# Shaping a minibinder against a DUF982 protein

The surface this binder covers combines a largely nonpolar helical patch with an adjoining loop, where hydrophobic side chains sit among glutamates. It belongs to a DUF982 domain-containing protein from Tardiphaga, and the binder is a helical protein of 94 residues. All structures and binding effects here are model predictions, so experiments might show something different.

Target sequence: MIFEPIRLMPGAPGQPPAKDRTIFSLLAAIRWVQRYVNSEAKTTPRWVKLIAVLNDATAGRIDPPEVRTALHVALMAEGWAMPDELEQPHVFQSAAPNDS

Starting binder: MSKLRKATLEMLRDFKKTRPEFAKDLIKLFKAIFRSPNPSDKLVKGLAEVFFAYLVAKGEAPEYTEERVEKIKEEFRKMIKEEAEEFLKDLDKI

Here is the predicted structure of the unmutated complex.
Amino acid sequence: MIFEPIRLMPGAPGQPPAKDRTIFSLLAAIRWVQRYVNSEAKTTPRWVKLIAVLNDATAGRIDPPEVRTALHVALMAEGWAMPDELEQPHVFQSAAPNDS
Amino acid sequence: MSKLRKATLEMLRDFKKTRPEFAKDLIKLFKAIFRSPNPSDKLVKGLAEVFFAYLVAKGEAPEYTEERVEKIKEEFRKMIKEEAEEFLKDLDKI
């Protein structure tokens, strides 16, 4: 299962921070949550809701856009992703990479 | 002060404690958008999305839906028209 990429903010968990830190698959989302969301956080409403969605998606009950939305909401709530509108799809073209 | 203005400041203070670099970026975006007399719908919607995601995560709203995001967007538009100068002062002090 693949969905539109979500770009992680520089302060999001991950070692080392990579220039292409994105999540765009169900498997990647599951592994990311397992690795970086600790057991105490997994009991909170934001992560409980996401984990339920990821479990339903592995059973084929949830389509890729809904998985992406649930993941994106949890990441935005943590301050680990921006809304798409504030990153705008063409900002990548006008805001050249770090070599610009 | 409207309920939305108070809740937005609470969100920004919370992020400032836990995610200071994200809060810095988000405050800059709020300032830029609220300084505009007629910001685009997409930008105001983006503010509504992060705010509503925050509320759902805190258990203060039951579910993230597009309908509720659009409602928050319209409330931000009212806040831009009616409270922009006061809110911008709050953001300078935060």
């Amino acid at each position: 299962m693949i969905f539109e990429p979500i770009r992680l903010m520089p302060g999001a968990p991950g070692q080392p921070p990579a220039k292409d830190r994105t999540i765009f698959s169900l498997l990647a989302a599951i592994r990311w949550v397992q690795r970086y969301v600790n057991s105490e956080a997994k009991t909170t409403p934001r992560w409980v809701k996401l984990i339920a969605v990821l479990n339903d998606a592995t059973a084929g009950r949830i389509d890729p856009p809904e998985v992406r939305t649930a993941l994106h909401v949890a990441l935005m709530a943590e301050g680990w992703a921006m809304p798409d509108e504030l990153e705008q799809p063409h900002v990548f073209q006008s805001a050249a990479p770090n070599d610009s | 002060m409207s309920k939305l203005r108070k809740a937005t400041l609470e969100m920004l203070r919370d992020f400032k404690k836990t995610r200071p670099e994200f809060a810095k970026d988000l405050i800059k975006l709020f300032k830029a958008i609220f300084r505009s007399p007629n910001p685009s719908d997409k930008l105001v919607k983006g503010l509504a999305e992060v705010f509503f995601a925050y509320l759902v995560a805190k258990g203060e709203a039951p579910e993230y839906t597009e309908e509720r995001v659009e409602k928050i967007k319209e409330e931000f538009r009212k806040m831009i028209k009616e409270e922009a100068e006061e809110f911008l002062k709050d953001l300078d002090k935060i």

Each design applies its swaps to the current lead, the best binder so far.

## Helices 2 and 3 along the target loop

What do Leu26→Phe and Leu29→Tyr do in binder helix 2? Predicted binding is about the same, so the start remains the current lead. Phe26 reaches target Leu86, while Tyr29 adds target Phe92 and a hydrogen bond to the Leu86 backbone, with no evident benefit.

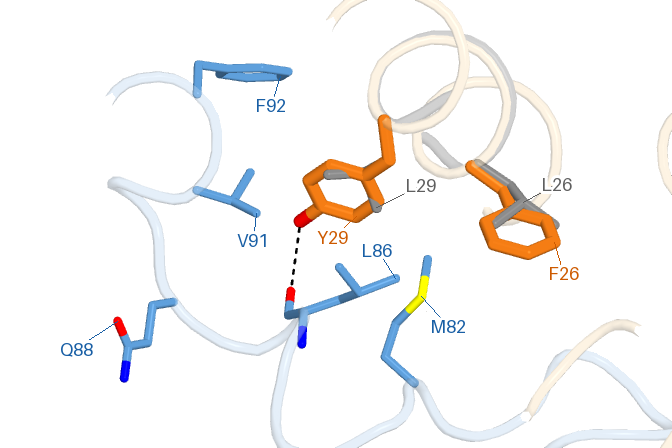
Leu26→Phe and Leu29→Tyr near target Met82, Leu86 and Phe92, with old side chains gray, new ones orange and target residues blue. These views use one predicted model apiece and draw its polar contacts as dashes; the text follows the consensus of the predictions, so the two can differ.

How does Phe22→Tyr fare with Ala53→Ile? The design is predicted to bind far worse. Phe22 in helix 2 had rested against target Met9, Gly79 and Met82, and Ala53 in helix 3 against target Met76. A hydroxyl or extra bulk may fit poorly there, but no reliable complex emerges to check.

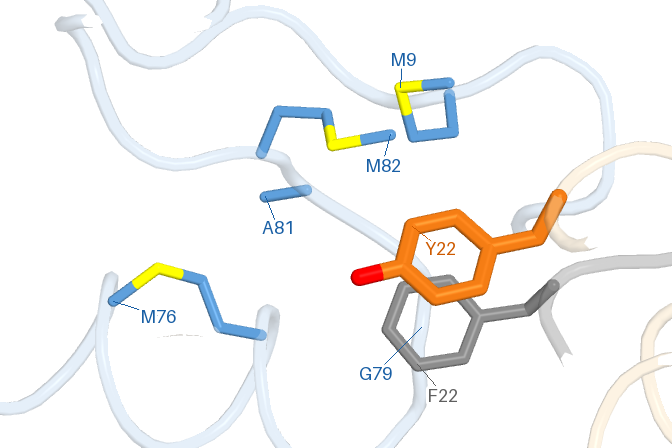
Phe22→Tyr beside target Met9, Gly79 and Met82.

What follows from Glu49→Lys in helix 3? It brings a predicted gain and becomes the current lead. The glutamate sat near the like charge of target Glu85. Lysine forms a salt bridge with that residue, keeps target Pro83 and adds Met76, so attraction probably replaces repulsion.

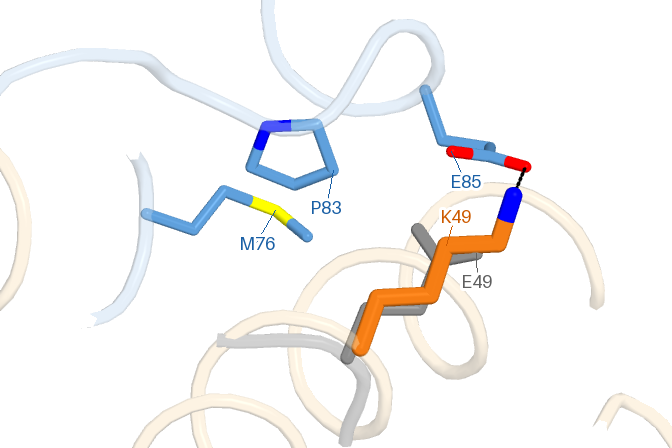
Glu49→Lys with target Met76, Pro83 and Glu85.

Does Ala32→Arg in helix 2 make a difference? The prediction stays about level, and the swap is not kept. Alanine had no lasting contact, whereas arginine touches target Val91 and hydrogen-bonds to its backbone, apparently to little effect.

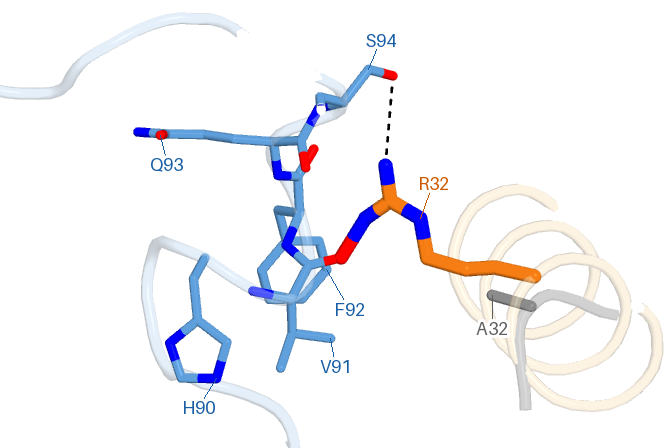
Ala32→Arg near target Val91 and Phe92.

What about Lys49→Leu with Ala53→Tyr? The predicted loss is large, and the binder cannot be placed with confidence. Leucine cannot keep the salt bridge to target Glu85, and tyrosine may crowd target Val73 and Met76, where alanine fitted.

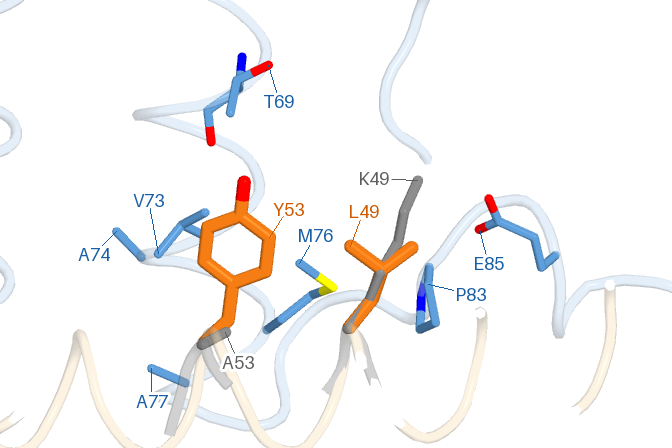
Lys49→Leu and Ala53→Tyr overlaid on the earlier pose, near target Val73, Met76 and Glu85.

Where do Phe22→Tyr and Gly46→Phe leave the binder? It comes out far behind in the prediction, with no dependable pose. Gly46 in helix 3 had just grazed target Pro83, Glu85 and Leu86, perhaps leaving no room for a ring. Both Tyr22 designs fare badly, though neither isolates that swap.

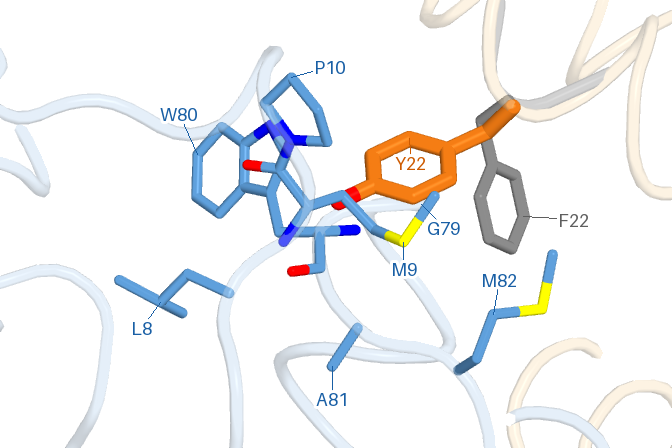
Phe22→Tyr overlaid on the earlier pose, near target Met9, Gly79 and Met82.

What does Phe22→Met do alone? It causes a large predicted loss. Methionine keeps target Gly79 and Met82 but misses Met9, and binder Phe15 leaves target Ala77 and Gly79. New contacts from binder Ala57 do not compensate, suggesting that the rigid ring helps seat this whole region.

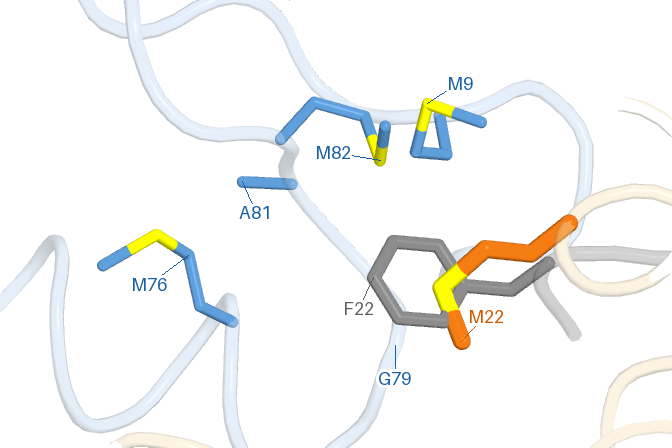
Phe22→Met among target Met9, Gly79 and Met82.

How do Leu29→His and Ala53→Tyr compare with the current lead? They come out far behind in the prediction. His29 retains target Leu86 and Phe92 but loses Met82 and Val91. Tyr53 still meets target Val73 and Met76, yet binder Phe15 and Ala57 lose contacts, possibly because the larger side chain props the surfaces apart.

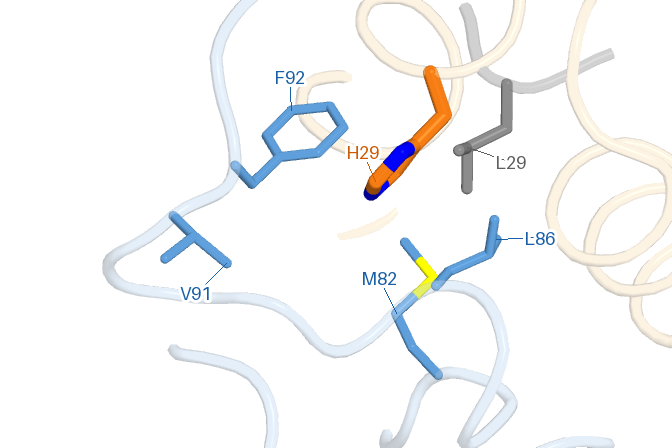
Leu29→His near target Met82, Leu86, Val91 and Phe92.

And Asp25→Ser with Leu29→Asn, both in helix 2? This design is predicted to bind better and becomes the current lead. Ser25 meets target Pro89, where aspartate had only glancing contacts elsewhere. Asn29 keeps just Leu86 of leucine's target partners, and binder Leu47 now joins it there. Shedding a negative charge near an acidic loop may help, but the two swaps cannot be separated.

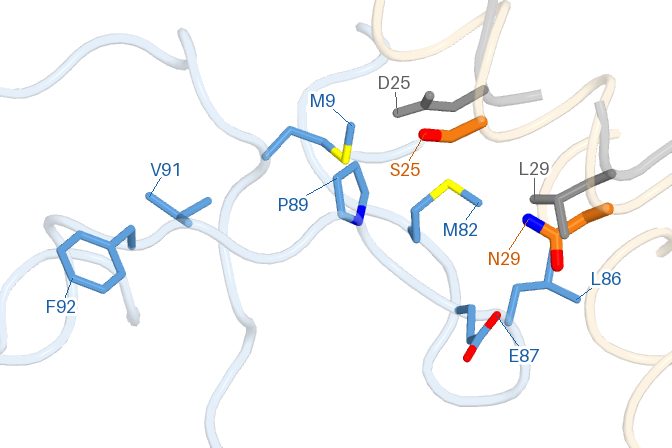
Asp25→Ser and Leu29→Asn near target Met82, Leu86 and Pro89.

## Helix 3 and the binder's loops

What happens with Lys42→Arg and Val56→Arg in helix 3? The pair is predicted to bind far worse. Position 42 stays against target Glu85. Arg56, unlike valine, engages the target, bridging to Glu78 and hydrogen-bonding to the Ala77 backbone. However, the pose shifts, and binder Phe15 and Arg19 lose contacts in that same stretch, suggesting competition for the site.

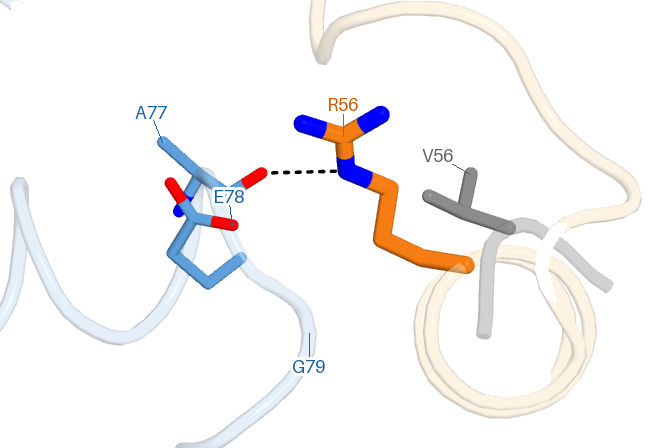
Val56→Arg beside target Ala77, Glu78 and Gly79.

Does Leu43→Gln matter? Predicted binding is essentially unchanged, and leucine stays. Both side chains only skim target Leu86 from helix 3, so this position seems peripheral.

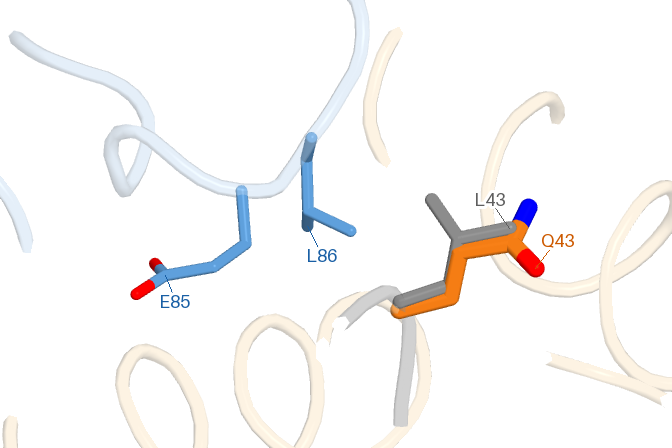
Leu43→Gln near target Glu85 and Leu86.

How does Lys49→Ile fare with Tyr64→Met? The result is a predicted loss. Ile49 preserves contact with target Met76 and Pro83 but gives up the Glu85 salt bridge. In the binder loop, Met64 touches target Val73 as tyrosine did. The missing charge is a plausible cause, though the missing ring may also count.

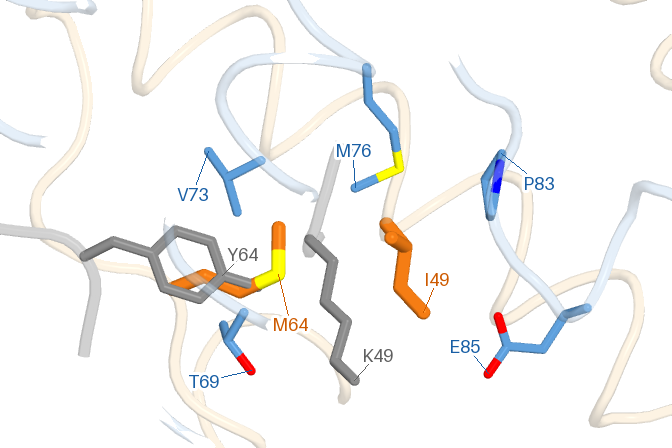
Lys49→Ile and Tyr64→Met with target Val73, Pro83 and Glu85.

What does Arg19→Phe do in the loop after helix 1? It comes out behind in the prediction. Arginine held target Glu78 by a salt bridge and a hydrogen bond to its backbone, while lying against Gly79 and Trp80. Phenylalanine can make neither bond and meets target Pro10 and Gly11 in a different pose, so arginine probably helps orient the binder.

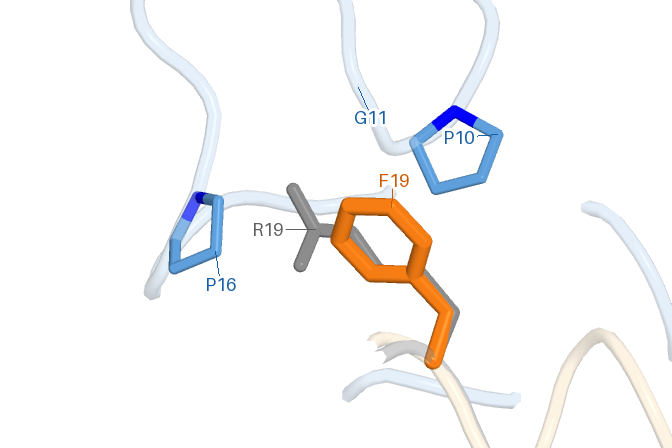
Arg19→Phe near target Pro10, Gly11 and Pro16.

## The middle and edges of the interface

What comes of Ala32→Arg with Phe52→Leu? A predicted gain makes this the current lead. Arg32 forms a salt bridge with target Glu87, a contact alanine lacked, and binder Leu26 settles against target Met82. Position 52 in helix 3 has no stable target contact before or after, so any contribution from it is presumably indirect.

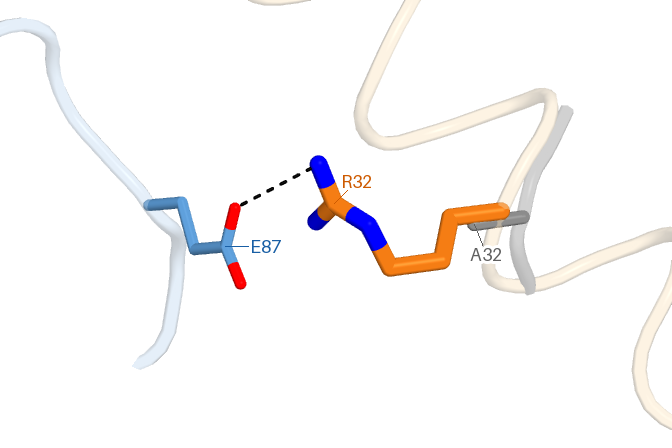
Ala32→Arg beside target Glu87.

How do Leu26→Trp and Val56→Asp perform? Together they are predicted to bind far worse. Trp26 extends beyond target Met82 to Pro83 and Leu86, and Asp56 pairs with the target's Lys49, which valine only brushed. Binder Phe15 and Asn29 lose their contacts, however, so the additions may disturb the overall fit.

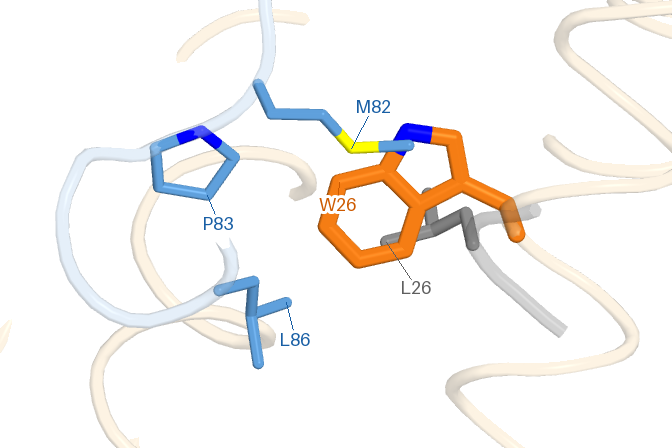
Leu26→Trp against target Met82, Pro83 and Leu86.

What if the binder takes Lys49→Asp and Tyr64→Met? A large predicted loss follows. Asp49 replaces the bridge to target Glu85 with a like charge, and a new bridge from binder Lys45 does not rescue the design. Met64 keeps target Val73 but loses Thr69 and Met76. Both changes could contribute.

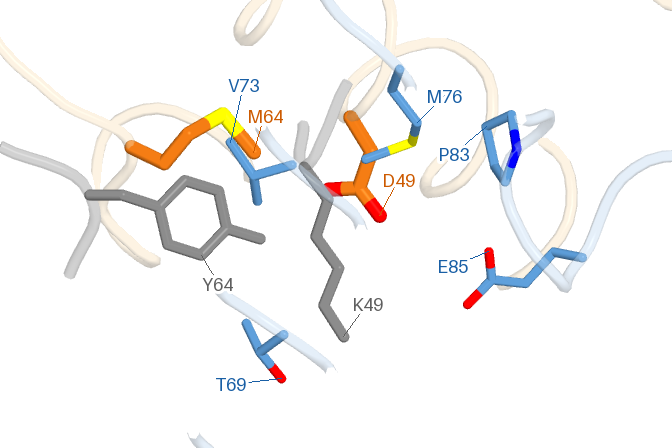
Lys49→Asp and Tyr64→Met near target Thr69, Val73 and Glu85.

And Leu26→Trp with Arg32→Asn? This design comes out far behind in the prediction. Trp26 again spreads over target Met82, Pro83 and Leu86, while binder Val50 loses Pro83 and Asn32 lacks the bridge to target Glu87. Tryptophan's bulk is a suspect in both of its designs, but it is never tested alone.

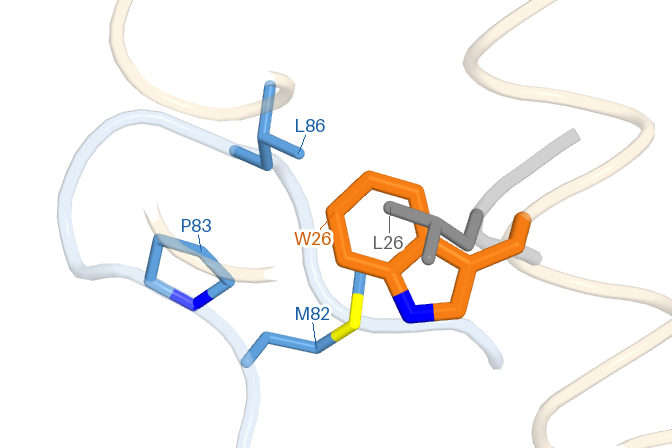
Leu26→Trp with target Met82, Pro83 and Leu86.

What does the charge reversal Arg32→Glu do? It makes no clear predicted difference, and arginine stays. The bridge to target Glu87 disappears, while binder Lys49 regains target Met76. That bridge therefore looks dispensable, which casts more suspicion on Trp26 and hints that Leu52 contributed to the earlier gain.

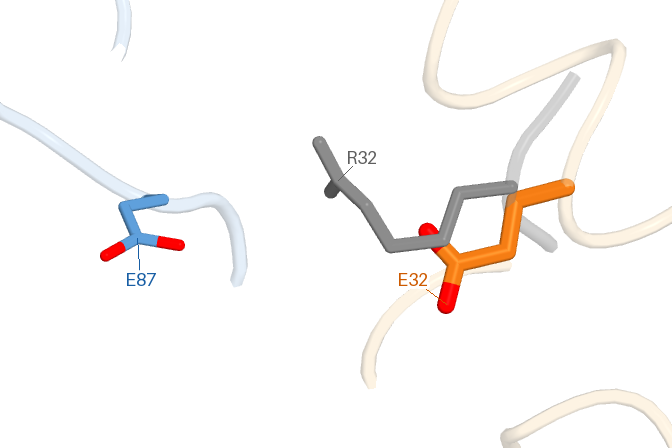
Arg32→Glu near target Glu87.

How does Leu43→Arg fare with Tyr64→Leu? The design is predicted to bind worse. Position 43 still only grazes the target loop, while Leu64 keeps target Val73 but loses Thr69 and Met76. Reduced coverage of the target helix seems the likelier cause.

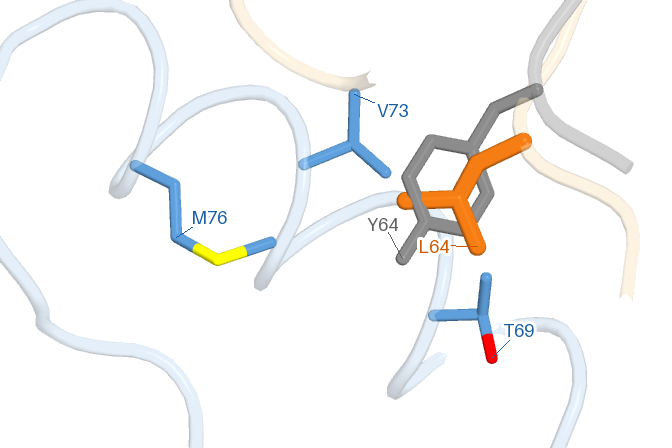
Tyr64→Leu beside target Thr69, Val73 and Met76.

## The whole interface

The best design carries Asp25→Ser, Leu29→Asn, Ala32→Arg, Glu49→Lys and Phe52→Leu. It is predicted to bind far better than the start, with a confidently modelled interface.

Its sequence: MSKLRKATLEMLRDFKKTRPEFAKSLIKNFKRIFRSPNPSDKLVKGLAKVFLAYLVAKGEAPEYTEERVEKIKEEFRKMIKEEAEEFLKDLDKI

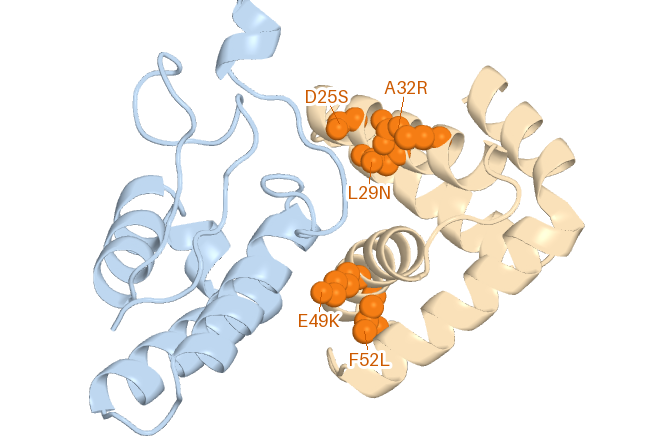
The final complex, with the target pale blue, the binder pale orange and side chains that differ from the start as orange spheres.

The predictions favor two well-placed positive charges on the binder: Arg19 at target Glu78 and Lys49 at target Glu85. They also favor a close nonpolar fit, with binder Phe22 against target Met9, Gly79 and Met82, supported by binder Phe15, Leu26, Val50 and Ala53. Tyrosine appears preferable at binder position 64, where it spans the target helix, though that evidence comes from paired swaps. Small polar residues suit binder positions 25 and 29 together, while positions 32 and 43 tolerate some variety.

The changes to avoid are a negative charge at binder position 49 and the loss of Arg19 or Phe22. Paired swaps also caution against very bulky residues at 26, 46 or 53, and against charges at 56. Several designs with large predicted losses gain contacts while pulling binder Phe15 off target Ala77 and Gly79, so the predictions favor preserving that fit over simply touching more of the target.